# Side-chain swaps in a minibinder for a Pseudomonas adhesin

Target, a Pseudomonas adhesin: MKYWIIPFAMLAAGSVFASNTVRKQVEVIAHIPAAAFYVVAENGWDTRVQELSYNVVTETLRPVVQRLIAKSTTGAIEARLEGPAQMNSGADAINLNVSINGVDLDNTAKIVVPESQRGNQVFIPIEISAQAGPYAPGSYSGMVNMTFETPLVSR

Starting binder: SYQNDGGRRRYQIPLYIPGAPKNEAEQRAREEAAHDDFIEAYEASKDPAIRREYAEIIAEFERFMARDDLSLAERKRRLDAFVRRMRAVYRRQ

The two are predicted to dock like this:
């Protein structure tokens, strides 16, 4: 920040005082960046249905592996699940694990972008993986619901 | 999608696993996906004897995939049999 104010100089009538006052005005401006907080899916992948594909030989579900683009100017970014992550086919359920930036999520807030990255845009991996099988046959569907949080004011 | 709520964002991610095939096109897509899984198992294997067993099953499977004279029910049965053969080899590693 480099701002200063030039003192006011008074101009007096020259014919009366035989002197003049020169007034100078220096424009001072400040730019204060707005706070920013965002977490977005790389290329909008979250607007498309994500498939956990089944490997018929190993009898495993392949995880969903994607990236999030995140920034906070005020502090760390925390994430938590809004309820258990699972998919269902009728009465059958498959429990899911959600990991962001290598951190396994549950219903408690976990730091997924550390404060050391404050002000930086980061690309962080997200992985949605299934519990071990075996799996009952069927068409499964579900939702992963998450909340991301950051401080409202800088720390 | 997400919602901007000051210092909070909410995300919902829809997930899906396809069920049983309802027509020949879906069955053919399952066969192609299974072929990818078979190839992956073959490429991951290091034992020459196991690799030969995989390669033999895969060659037979590719000939089956090329058939156009089989009913949907017969294609389902044959795919299941090939999957069982691949699993039997996989479990011996």
């Amino acid at each position: 920040m480099k701002y200063w104010i030039i003192p006011f100089a008074m101009l007096a009538a020259g014919s009366v005082f035989a002197s003049n006052t020169v007034r100078k005005q220096v424009e001072v401006i400040a730019h204060i960046p707005a706070a920013a907080f965002y977490v977005v899916a790389e290329n909008g992948w979250d607007t498309r249905v994500q498939e956990l594909s089944y490997n018929v030989v190993t009898e495993t579900l392949r995880p969903v592996v994607q990236r999030l683009i995140a920034k906070s100017t005020t502090g760390a970014i925390e994430a938590r699940l809004e309820g258990p992550a699972q998919m269902n086919s009728g009465a059958d359920a498959i429990n899911l694990n959600v990991s962001i930036n290598g951190v396994d999520l549950d219903n408690t807030a976990k730091i997924v972008v550390p404060e050391s990255q404050r002000g930086n845009q980061v690309f962080i991996p997200i992985e949605i993986s299934a519990q071990a099988g075996p799996y009952a046959p069927g068409s499964y569907s579900g939702m992963v619901n998450m909340t991301f949080e950051t401080p409202l004011v800088s720390r | 999608s997400y919602q901007n709520d000051g210092g909070r964002r909410r995300y919902q991610i829809p997930l899906y696993i396809p069920g049983a095939p309802k027509n020949e096109a879906e069955q053919r897509a399952r066969e192609e996906a299974a072929h990818d899984d078979f190839i992956e198992a073959y490429e991951a294997s290091k034992d020459p004897a196991i690799r030969r067993e995989y390669a033999e099953i895969i060659a037979e499977f590719e000939r089956f995939m090329a058939r156009d004279d089989l009913s949907l029910a017969e294609r389902k049965r044959r795919l299941d049999a090939f999957v069982r053969r691949m699993r039997a080899v996989y479990r011996r590693q």

All structures, and all verdicts on whether a swap strengthens, weakens or maintains binding, are computed rather than measured.

## I to L at position 17, P to L at position 18

How does this variant compare with the parent, the best design so far?

Result: It is expected to hurt. The binder shifts, and position 17, at the end of its second strand, loses packing against target L61 and M87 and backbone pairing with Y140. Binder L18 only grazes target E51.

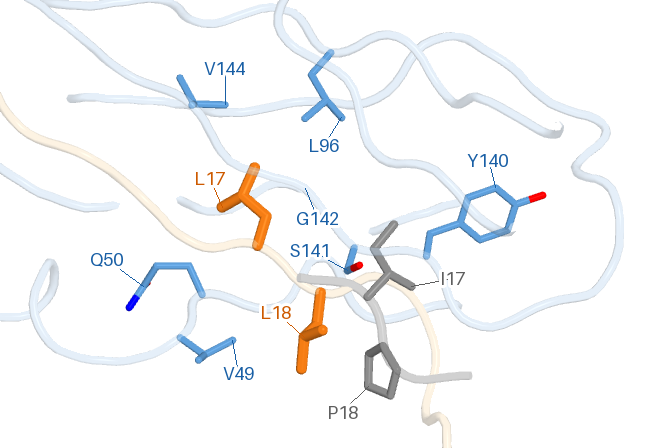
I to L at 17 and P to L at 18 near target Q50 and Y140, with the old binder overlaid on the new pose (old side chains gray, new orange, target blue). These views use one predicted model apiece and draw its polar contacts as dashes; only those that persist from model to model count as bonds in the text.

## R to E at position 8, Y to E at position 11

What do two acids do in this strand?

Result: The prediction puts them behind. Binder E8 faces like-charged target E149, formerly a salt-bridge partner. Binder E11 lies near acidic target D46 and loses tyrosine's hydrogen bonds to the V39–A41 backbone. Repulsion plausibly contributes.

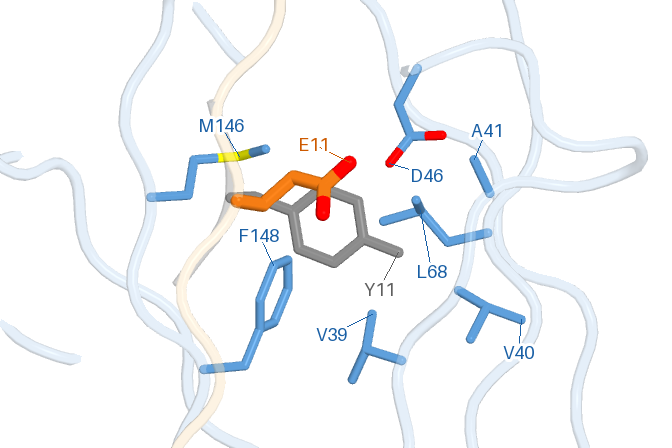
Y to E at 11, with target V39, D46 and F148.

## Q to R at position 12, P to G at position 18, Y to N at position 90

How do these strand, loop and helix swaps fare?

Result: They are predicted to be strongly deleterious. Position 12 loses its hydrogen bond to target N145, position 18 its packing on E51, and position 90 its contact with T58. Their shares cannot be separated.

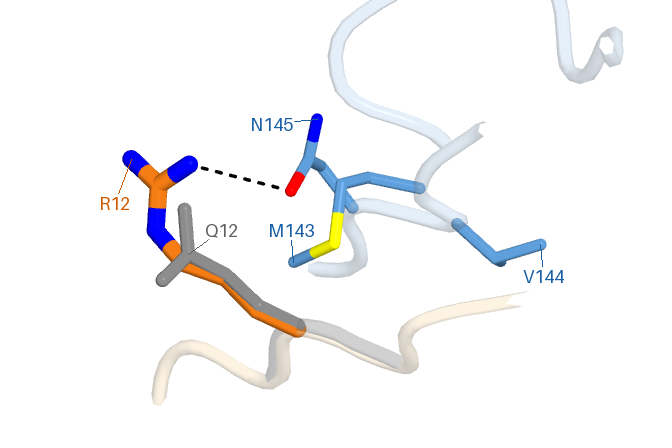
Q to R at 12, with target M143 and N145.

## R to Q at position 8, R to Y at position 87

What follows from replacing two arginines?

Result: The variant falls far behind in the prediction. Binder Q8 still hydrogen-bonds to target E149, but Y87, in the third helix, loses hydrogen bonds to target Y54 and V56. Both swaps remove salt bridges, and binder R91's bridge to target E59 also goes.

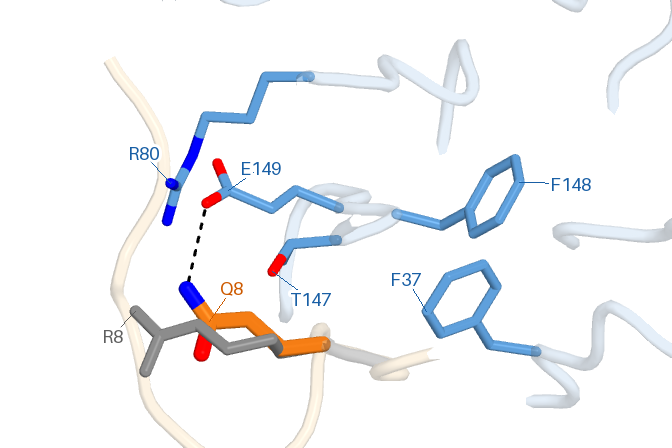
R to Q at 8, with target T147 and E149.

## R to Y at position 10, G to L at position 19

What does added hydrophobic bulk do?

Result: It is expected to hurt. Binder Y10 trades a salt bridge with target E82 for packing on T147. Binder L19 gains contacts around target Y54 and Y140, but binder Y16 loses backbone pairing with target L52, which may outweigh them.

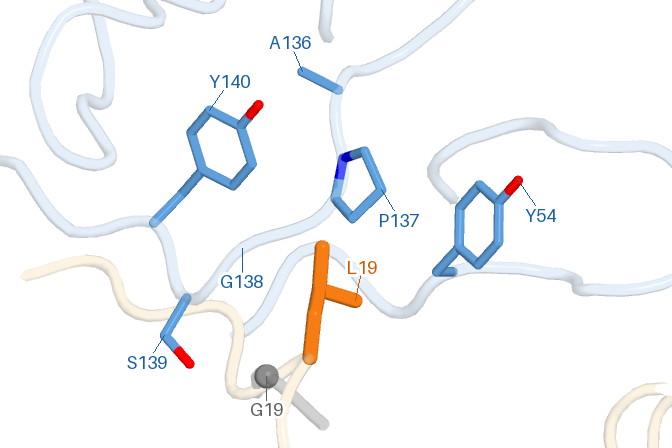
G to L at 19, with target Y54, P137 and Y140.

## Y to A at position 16, V to E at position 83

What happens with a smaller strand residue and an acid in the third helix?

Result: The pair is predicted to be neutral, and the parent stays. Binder A16 loses side-chain contacts with target V49 and S139 but retains backbone bonds to Q50 and L52, suggesting the ring is dispensable. Binder E83 still packs against target V56.

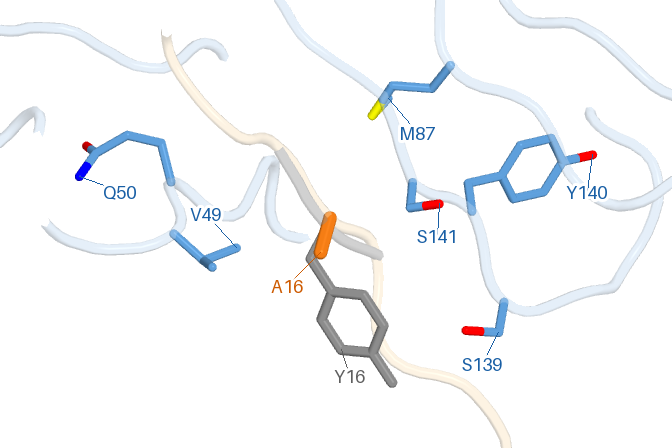
Y to A at 16, with target V49, Q50 and S139.

## Y to P at position 16, D to E at position 68

How do a strand proline and a longer loop acid fare?

Result: They come out behind in the prediction. Binder P16 loses all steady target contact, while position 68 has none either way. Unlike alanine, proline lacks a backbone NH, so it probably breaks strand pairing.

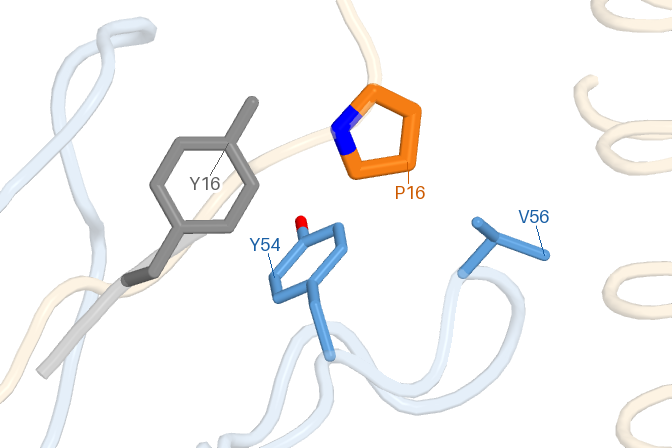
Y to P at 16, with target Y54 and V56 and the old binder overlaid on the new pose.

## Q to H at position 12, M to W at position 86

What do two new rings do?

Result: They are expected to hurt badly. Binder H12 retains the hydrogen bond to target N145, and W86 still meets target V57. Binder R87 and Y90 lose some packing, perhaps through crowding, but the contacts hardly explain so large a drop.

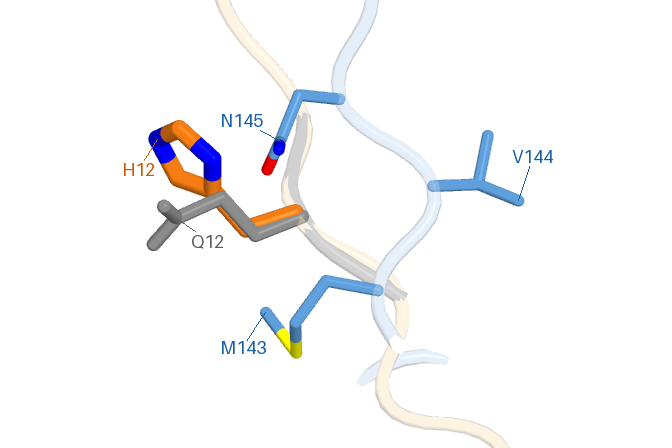
Q to H at 12, with target M143 and N145.

## Y to R at position 2, D to N at position 37

What does shifting the first strand and first helix toward positive charge do?

Result: It is predicted to be beneficial, and this variant becomes the parent. Binder R2 forms a salt bridge with target D46 where tyrosine had no steady contact, a plausible source of the gain. Binder N37 gives up the bridge to target R62 but retains contacts with N55 and V56.

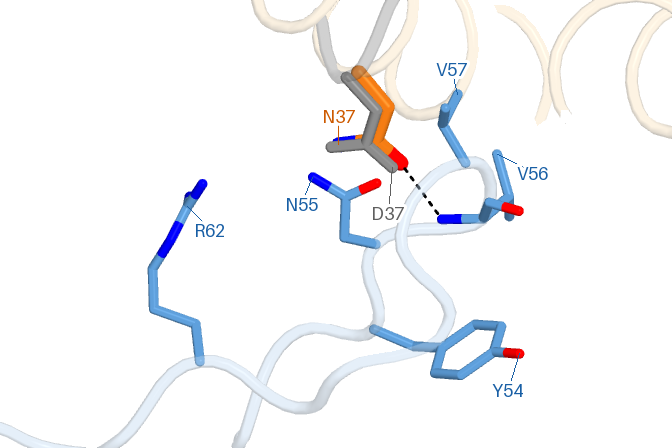
D to N at 37, with target N55, V56 and R62.

## I to L at position 17, A to E at position 34

How does this leucine fare alongside a helix acid?

Result: The prediction places the variant far behind. Binder L17 remains paired with target Y140 but loses M87. Binder E34 packs against target V56, possibly displacing binder N37, which loses its contacts there.

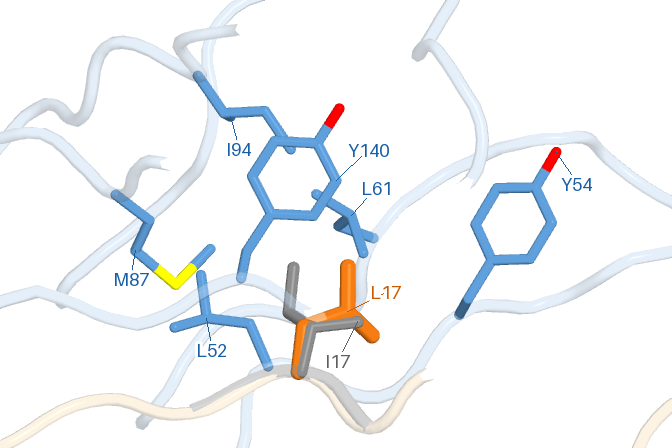
I to L at 17, with target L61, M87 and Y140.

## I to M at position 13, R to F at position 87

What comes of these two nonpolar replacements?

Result: They are predicted to be severely deleterious, and no reliable complex emerges. In the parent, I13 packs against target W45 and R87 bonds to target Y54, V56 and E59. Phenylalanine cannot supply those polar bonds, though methionine may contribute too.

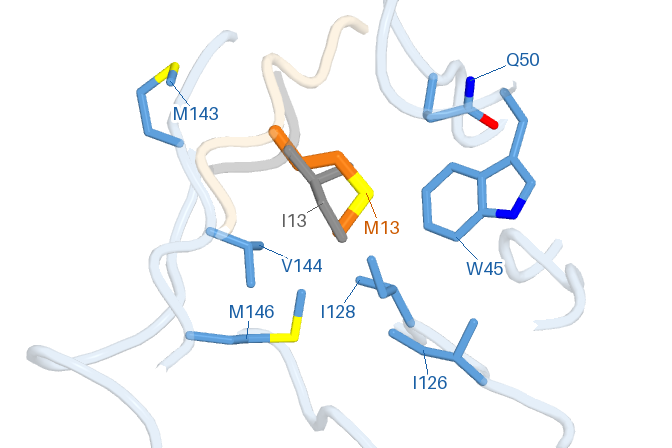
I to M at 13, with target W45, I128 and M146.

## G to N at position 7, R to V at position 9

What do these swaps near the second strand's start do?

Result: They are expected to help and are carried forward. Binder N7 adds a hydrogen bond to target T150's backbone and packs against T150 and L152. Binder V9 loses a hydrogen bond to target F37 but still packs there, and valine generally suits strands.

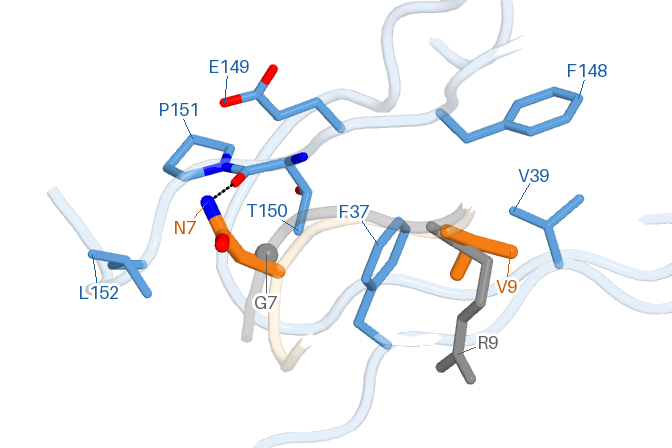
G to N at 7 and R to V at 9, with target F37, T150 and L152.

## R to Q at position 8, E to K at position 40, R to W at position 87

How does altering three charges play out?

Result: The variant comes out far behind in the prediction, with no dependable placement. The parent's R8, E40 and R87 form salt bridges with target E149, R62 and E59 respectively, and no replacement can form the same bridge.

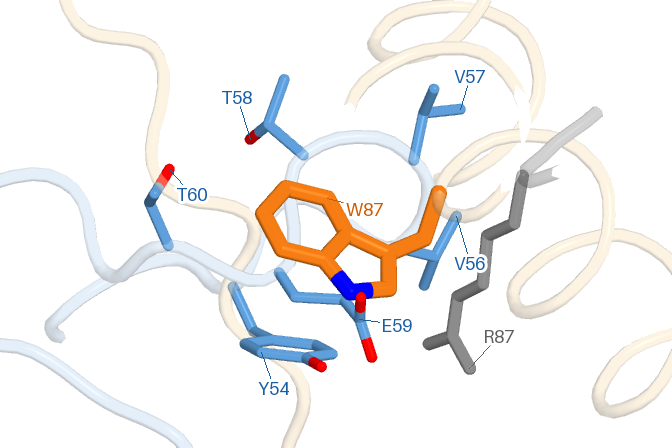
R to W at 87, with target Y54, V56 and E59 and the variant overlaid on the earlier pose.

## N to Q at position 4, L to V at position 15, I to V at position 17

What do three conservative strand swaps do?

Result: The variant comes out ahead in the prediction and becomes the parent. Binder Q4 reaches target F37's backbone with a hydrogen bond. Both valines retain backbone pairing and packing on target M87. Like isoleucine, and unlike leucine, valine branches at its beta carbon, which may suit position 17.

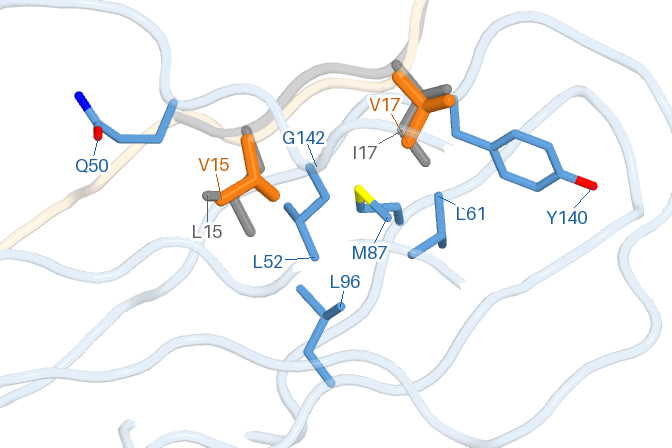
L to V at 15 and I to V at 17, with target L52, M87 and Y140.

## R to L at position 2, A to L at position 41

What do leucines in the first strand and first helix do?

Result: They are expected to hurt. Binder L2 loses the hydrogen bond to target V39's backbone and packing on V40 that arginine makes in the parent. Binder L41 gains packing on target V57, apparently too little compensation.

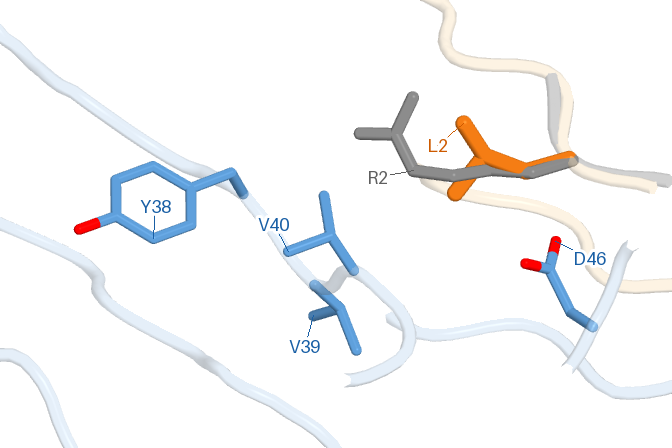
R to L at 2, with target V39, V40 and D46.

## Q to M at position 4, I to K at position 13, R to F at position 87

How does this reshuffling of polarity fare?

Result: It is predicted to be strongly deleterious, and the binder cannot be placed reliably. The swaps remove binder Q4's hydrogen-bonding amide, put charge at a position that packed against target W45, and again eliminate binder R87. Any could contribute.

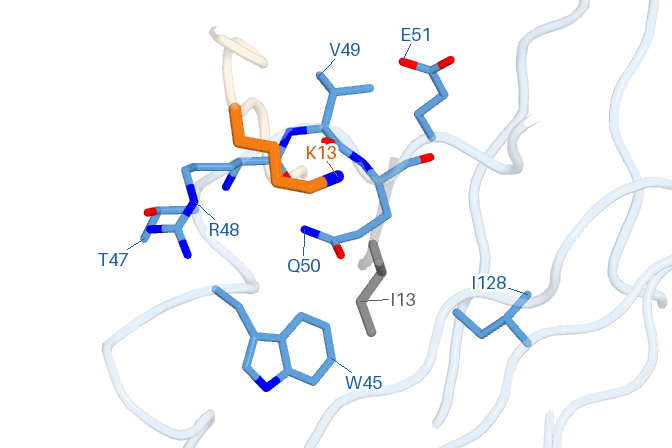
I to K at 13, with target W45 and Q50 and the variant overlaid on the earlier pose.

## The resulting design

The best design carries R2, Q4, N7, V9, V15, V17 and N37, and comes out far ahead of the start in the prediction.

Final binder: SRQQDGNRVRYQIPVYVPGAPKNEAEQRAREEAAHDNFIEAYEASKDPAIRREYAEIIAEFERFMARDDLSLAERKRRLDAFVRRMRAVYRRQ

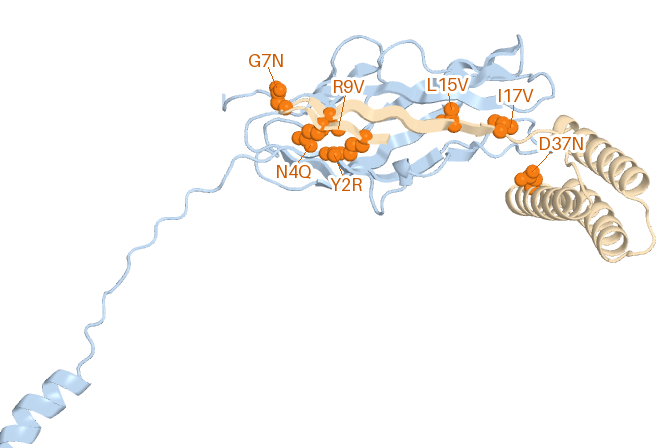
The whole final complex, with the target pale blue, the binder pale orange and changed side chains as orange spheres.

## What this target wants

The predictions favor a binder strand spanning positions 7–17 that pairs with target Y140–T150 on one side and Q50 and L52 on the other. They favor Y at binder position 11 and beta-branched hydrophobic residues at 9, 13, 15 and 17. Position 16 tolerates alanine but apparently not proline. Nearby, R2, Q4 and N7 offer hydrogen bonds to the target's backbone.

The binder's helices hold the target's Y54–R62 loop through N37, F38, E40, V83, M86, R87, Y90 and R91. Every variant with an aromatic at binder position 87 falls far behind in the prediction, though that swap never comes alone. With the same caveat, the predictions favor retaining binder R8, Q12 and P18, and avoiding leucine at 17 and acids facing target D46 or E149.